The starting design is a 121-residue nanobody (VHH) modelled against a bacterial plasmid maintenance system killer protein, where it sits mainly along a helix and the adjoining loops. Every structure and binding effect described here is a computational prediction, not a measurement.

Target sequence: MIQTFADGATRRLFEDDRRRGFRGLDYERALMLLDALDAATSLAALRSLQATRLHALKGPHKGRWAMTVNARWRISFRFRAGNAGEVRIEDYHKG

Starting design: QVQLVESGGGMVQPGGSLRLSCAASGFTFSKRLMSWVRRAPGKGPEWVSTISRFGVLSSYAESVEGRFTISRDNAKNTLYLQMNSLKPEDTALYYCAKVDRDSDPGDYEYWGQGTQVTVSS

Modelled complex:
Amino acid sequence: MIQTFADGATRRLFEDDRRRGFRGLDYERALMLLDALDAATSLAALRSLQATRLHALKGPHKGRWAMTVNARWRISFRFRAGNAGEVRIEDYHKG
Amino acid sequence: QVQLVESGGGMVQPGGSLRLSCAASGFTFSKRLMSWVRRAPGKGPEWVSTISRFGVLSSYAESVEGRFTISRDNAKNTLYLQMNSLKPEDTALYYCAKVDRDSDPGDYEYWGQGTQVTVSS
Repeated sequence: MIQTFADGATRRLFEDDRRRGFRGLDYERALMLLDALDAATSLAALRSLQATRLHALKGPHKGRWAMTVNARWRISFRFRAGNAGEVRIEDYHKG
Repeated sequence: QVQLVESGGGMVQPGGSLRLSCAASGFTFSKRLMSWVRRAPGKGPEWVSTISRFGVLSSYAESVEGRFTISRDNAKNTLYLQMNSLKPEDTALYYCAKVDRDSDPGDYEYWGQGTQVTVSS
């Protein structure tokens, strides 16, 4: 399950469907990916859903995972023992 | 006023199939993770399956994976469990439950009486 968020805009989107702060985000796809992340018991479960496009981050973000939303946006998070933390919708260009 | 009404249970022989339904009311069904939980005679609750709000991801206990399929219809506020290749060890009272984010893992809220599944020769 998602336990923590890295920012308030991502939290408000997930919890309240408050669609602000992400210009050009595919909100429906972002909500579907957050839905899968909240229900995931393992990274393998997420990876088996090819639509998530799950991949490990490298360099300064090593230890985090991401799912692609669209060309501009991804959802990044830490994952441990069936729980997702520090969940954030982030811009690839500002990463 | 949360109500969860399970149905579709019955007696079947080993290898048989059943489809359980759960009618939900008193909450926004489409905003909640939903689970099936079962209680075998003399046992505590056992998690069976969970489905995400939009059905994007479903998960299963190892003992039922490949045999059971969870699904939901958010327009009808209904949760389903298709049970195939039933075994005697699947005999239990089956409940649907909504998942509370602020509860401990494995904590469930059940408001129904459950539906009995009995698998015997």

Residues are numbered sequentially along each chain, without an antibody scheme. CDR2 supplies most of the interface. Its S52, R53 and F54 all hydrogen bond to target D35, while V56 lies against target M32 and A36, and L57 covers a hydrophobic patch on the target formed by A36, A39, A40 and L49. L33 of CDR1 and R101 of CDR3 both meet the target's N-terminus. Each candidate is made from the best design so far, called the template, and compared with it.

The first candidate carries R53K/F54I. Both original residues hydrogen bond to target D35 through their backbones. R53 also forms a salt bridge with it and touches target F14, while F54 reaches target L31. The predicted affinity conferred by R53K/F54I trails that of the template. No reliable binding geometry emerges, so the cost cannot be assigned to either the lost guanidinium group or the newly β-branched side chain.

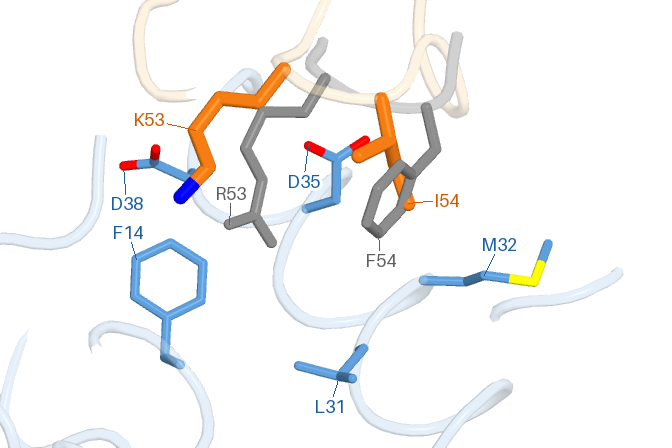
R53K/F54I beside target F14, L31, D35 and D38, with old side chains in gray, new ones in orange and target residues in blue. The close-ups each come from a single predicted structure, whose polar contacts are dashed; the text counts only contacts that most of the models share.

L57I/V99A alters the leucine covering the target's hydrophobic patch and a CDR3 valine that only grazes target M1. With L57I/V99A in place, predicted binding falls. The complex is too uncertain to yield contacts. Isoleucine may fit the patch less well because it branches closer to the backbone, although V99A could also contribute.

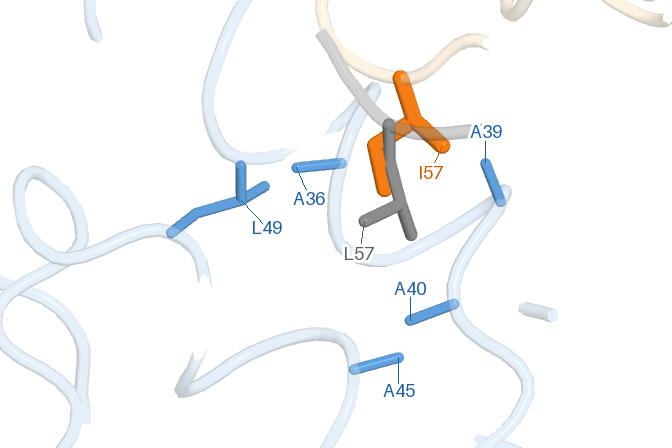
L57I with target A36, A39, A40, A45 and L49.

L33I changes the CDR1 residue that rests against target M1 and A39. The model estimates that L33I diminishes binding. The new contacts cannot be read reliably, but since the two residues are isomers, shape is a likelier cause than size or hydrophobicity.

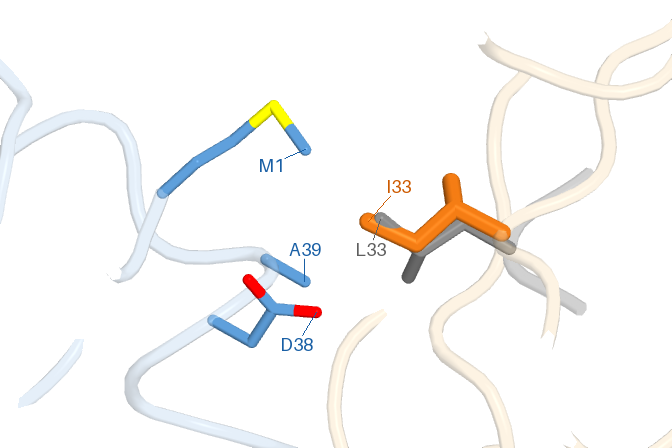
L33I with target M1, D38 and A39.

S59N replaces a CDR2 serine that has no persistent contact with the target. The binder with S59N should bind the target more avidly than the template, according to the prediction. N59 hydrogen bonds to the backbone of target A39, and binder L33 gains contact with target D38. The longer amide side chain probably spans a gap that serine cannot, reaching the end of the helix, where backbone carbonyls are often free to accept a hydrogen bond. This candidate becomes the template.

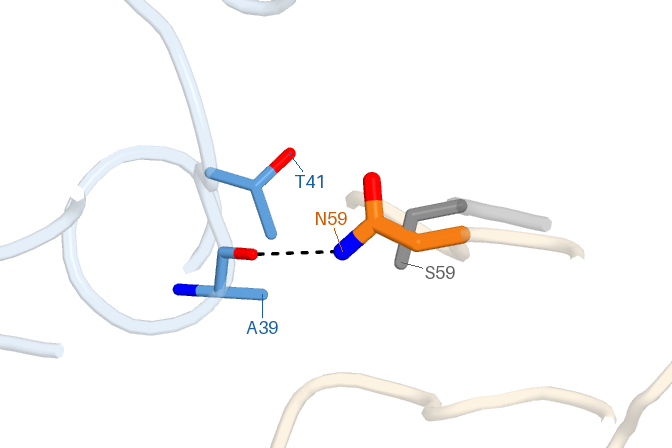
S59N with target A39 and T41.

L33M/F54L exchanges two hydrophobic residues. In the current template, L33 touches target M1, D38 and A39, and F54 lies against target D35 and bonds to it through the backbone. Judged against the template, L33M/F54L confers improved predicted binding. M33 keeps the same partners, while L54 retains the D35 interactions and regains the contact with target L31 seen in the starting design. Leucine may sit against the helix more easily than an aromatic ring, and flexible methionine may adapt better to its neighbours, but their effects are not separated. Both are carried forward.

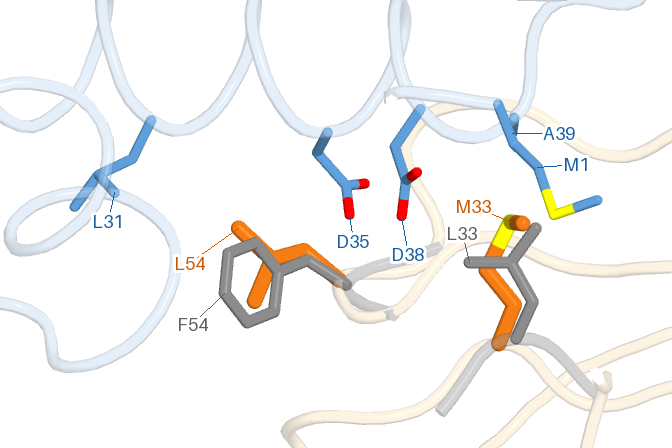
L33M/F54L with target M1, L31, D35, D38 and A39.

L54N puts an amide in place of the leucine lying against target L31 and D35. The computed affinity conferred by L54N trails far behind that of the template, and the binder has no dependable placement. Because asparagine is close to leucine in size, the result suggests that a nonpolar surface is needed next to target L31.

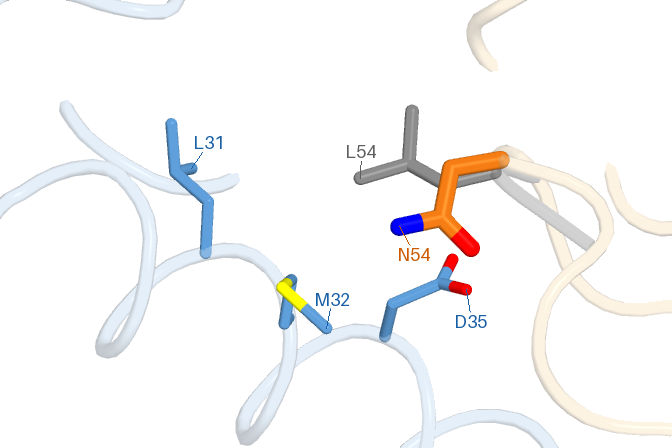
L54N overlaid on the template's pose, with target L31, M32 and D35.

R101K alters the arginine that touches target M1, hydrogen bonds to the backbone of target I2 and forms a salt bridge with target D38. With R101K in place, modelled binding stays about level, and the template is retained. K101 keeps only the M1 contact. The arginine's specific polar bonds therefore seem dispensable, perhaps because lysine still offers a positive charge near an acidic surface.

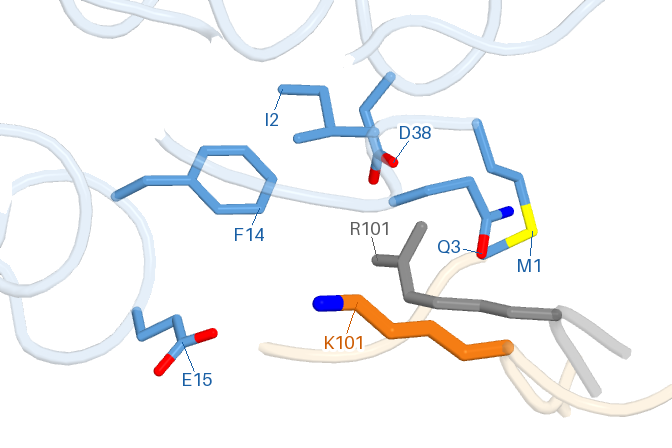
R101K with target M1, I2, F14, E15 and D38.

R101K/D107T combines that substitution, at the arginine contacting target M1, I2 and D38, with a change to a CDR3 aspartate that makes no lasting contact. The model estimates that the pair leaves binding essentially unchanged. K101 again touches only target M1, and T107 stays clear of the interface, which probably explains its lack of effect. Neither mutation is kept.

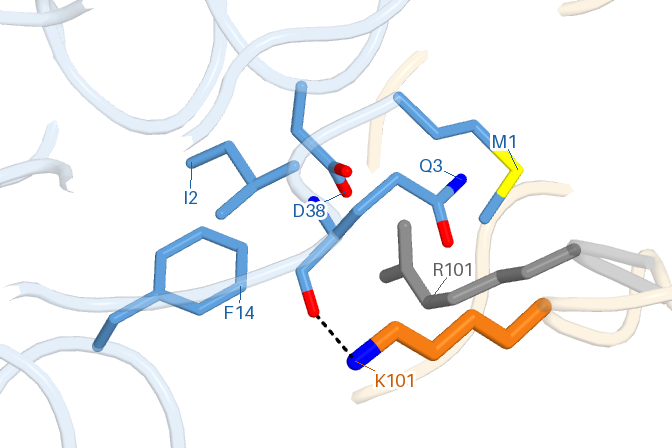
R101K, from R101K/D107T, with target M1, I2, Q3, F14 and D38.

M33G/G55E removes the side chain resting on target M1, D38 and A39 and adds one at a glycine that brushes target D35. Relative to the template, M33G/G55E confers greatly diminished predicted binding. No trustworthy complex results. G33 plausibly leaves a cavity, and E55 could crowd or repel target D35, so either might account for the loss.

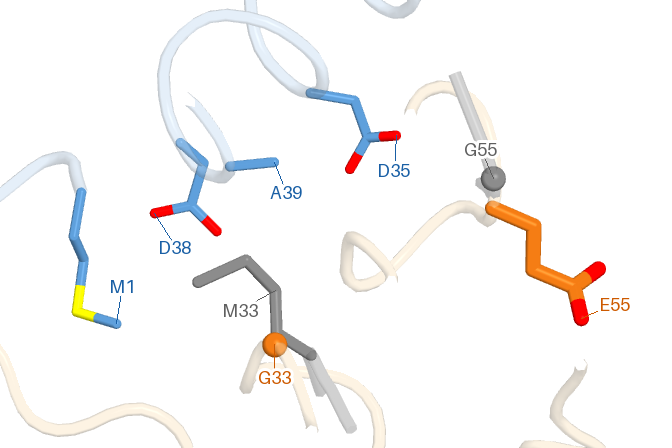
M33G/G55E with target M1, D35, D38 and A39.

S52F replaces the serine that sits against target D35 and hydrogen bonds to it. The binder with S52F is expected to bind far less avidly than the template. Its position on the target is unresolved, but phenylalanine cannot supply the hydroxyl's hydrogen bond and is probably too bulky for a site so close to the helix.

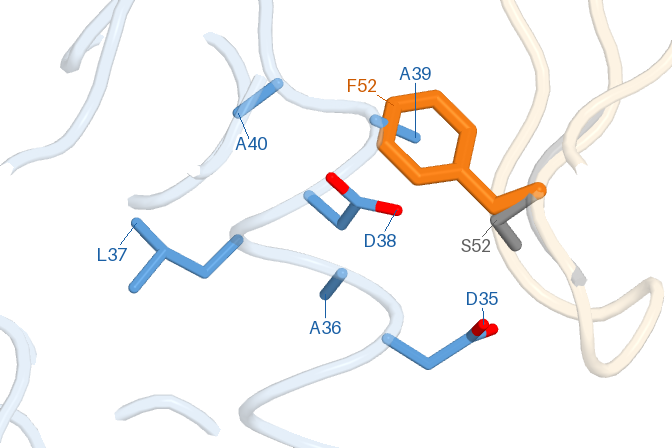
S52F overlaid on the template's pose, with target residues D35 to A40.

L54I/R101Q changes the leucine beside target L31 and D35 and the arginine that engages target M1, I2 and D38. The predicted affinity conferred by this pair lies far below that of the template. There are no credible contacts to inspect. Branching at position 54 and the loss of charge at position 101 are both possible causes.

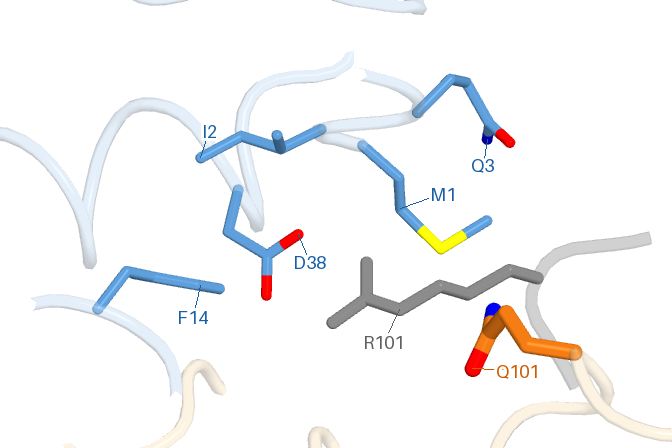
R101Q overlaid on the template's pose, with target M1, I2, Q3, F14 and D38.

R32N/D104G replaces two charged binder residues, in CDR1 and CDR3 respectively, neither of which contacts the target consistently. With R32N/D104G in place, computed binding rises. N32 still has no stable partner and G104 only skims target M1, so the contacts do not explain the gain. An indirect effect on loop conformation is possible. Both mutations enter the template.

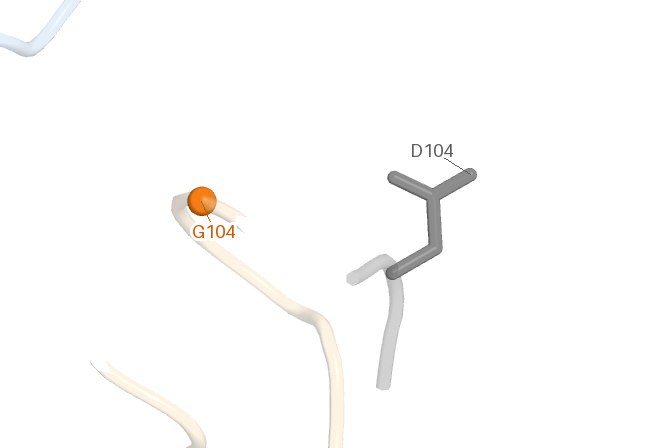
D104G with the earlier binder overlaid on the candidate's pose, where no target residue is near enough to be drawn.

L57V/R101N shortens the leucine touching target A36, A39 and L49 and the arginine touching target M1, I2 and D38. The model estimates that L57V/R101N sharply diminishes binding. V57 no longer reaches target L49, and N101 keeps only target M1. Binder S52 and V56 also lose their close packing against target D35 and A36, respectively. Since lysine gives up the same bonds at position 101 without penalty, the likelier causes are the shorter reach at 57, the missing charge at 101, or both.

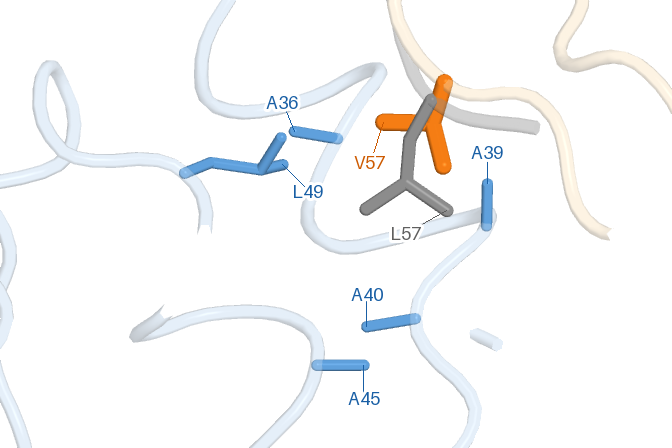
L57V with target A36, A39, A40, A45 and L49.

S52L/L54K alters the serine bonded to target D35 and the leucine against target L31 and D35. Compared with the template, S52L/L54K confers much weaker predicted binding. The model settles on no clear arrangement, but the result agrees with the single mutations at these sites, which disfavor a bulky nonpolar residue at 52 and a polar one at 54.

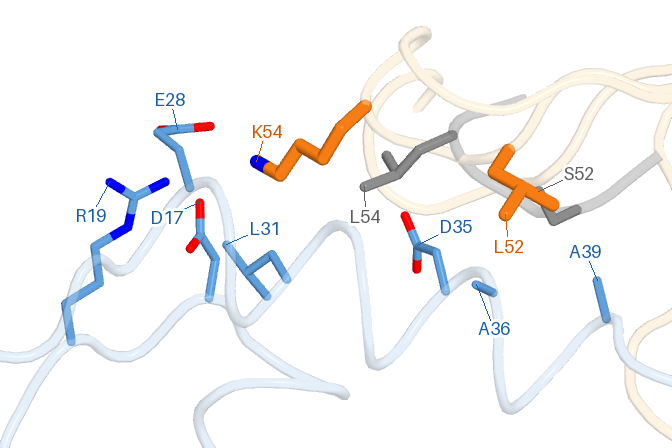
S52L/L54K with nearby target residues, including E28, L31, D35, A36 and A39.

N59D/R101L changes the asparagine bonded to the backbone of target A39 and the arginine contacting target M1, I2 and D38. With N59D/R101L in place, predicted binding falls steeply, and the binding mode is undetermined. Aspartate cannot donate the amide's hydrogen bond, and both mutations make the binder more negative near target D35 and D38, which may add repulsion.

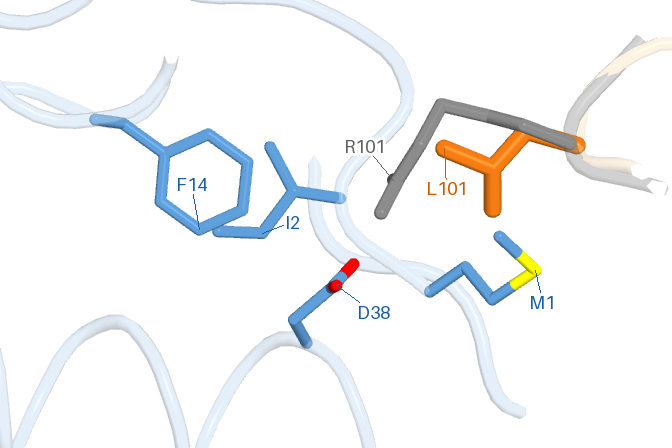
R101L overlaid on the template's pose, with target M1, I2, F14 and D38.

V56W/L57I modifies adjacent CDR2 residues. V56 contacts target M32, D35 and A36, and L57 contacts target A36, A39 and L49. The modelled affinity conferred by V56W/L57I falls far short of the template's. W56 keeps its contacts with target M32 and D35, including a backbone hydrogen bond, but loses A36, and I57 loses target L49. Binder S52 also sits less closely against target D35, and the bond from N59 to target A39 disappears. This pattern suggests that the large indole, the altered branching or both shift CDR2 on the helix.

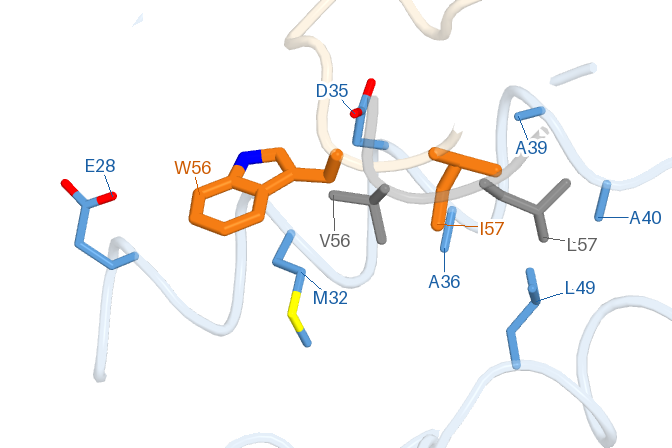
V56W/L57I with target M32, D35, A36, A39 and L49.

L54I/N59S swaps the leucine against target L31 and D35 for its isomer and returns the asparagine bonded to target A39 to serine. The binder with L54I/N59S is predicted to bind less avidly than the template. I54 keeps its interactions with target D35 but loses L31, and S59 has no regular partner. Binder L57 gains contact with target A40, apparently too little to offset these losses.

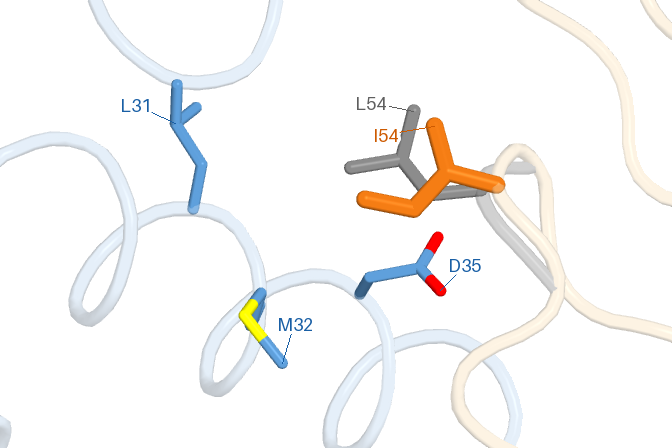
L54I with target L31, M32 and D35.

The best design overall carries R32N/L33M/F54L/S59N/D104G. Its predicted binding is far better than that of the starting design, and its interface is modelled with confidence.

Final design: QVQLVESGGGMVQPGGSLRLSCAASGFTFSKNMMSWVRRAPGKGPEWVSTISRLGVLSNYAESVEGRFTISRDNAKNTLYLQMNSLKPEDTALYYCAKVDRDSGPGDYEYWGQGTQVTVSS

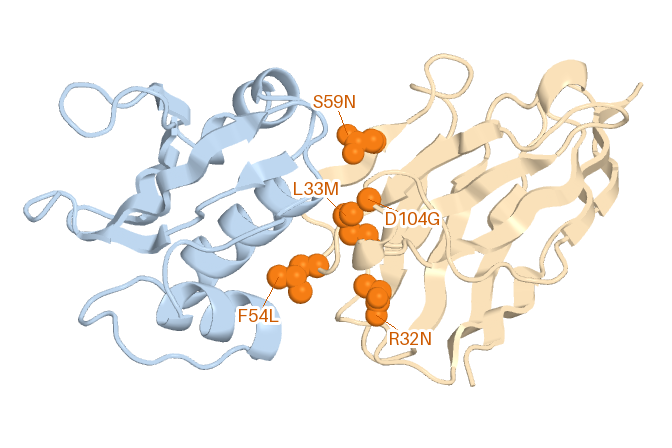
The final complex, with the target in pale blue, the binder in pale orange and the side chains that differ from the start as orange spheres.

The predictions favor a binder whose CDR2 fits closely around target D35, with a small hydrogen-bonding serine at 52 and backbone bonds from positions 53, 54 and 56. Nonpolar side chains of particular shapes surround this polar centre: leucine at 54 for target L31, compact valine at 56 for target M32 and A36, leucine at 57 to reach target L49, and methionine or leucine at 33 for target M1 and A39. At the edges, R53 engages target F14, asparagine at 59 bonds to the backbone of target A39, and either arginine or lysine serves at 101 beside the target's N-terminus. N32 and G104 are favored as a pair, for reasons the contacts do not reveal.

The clearest things to avoid are a bulky ring at 52, a polar residue at 54 and isoleucine at 33. On the weaker evidence of paired mutations, the predictions also disfavor β-branched residues at 54 and 57, glycine at 33, tryptophan at 56, acidic residues at 55 and 59, and loss of the positive charge at 101.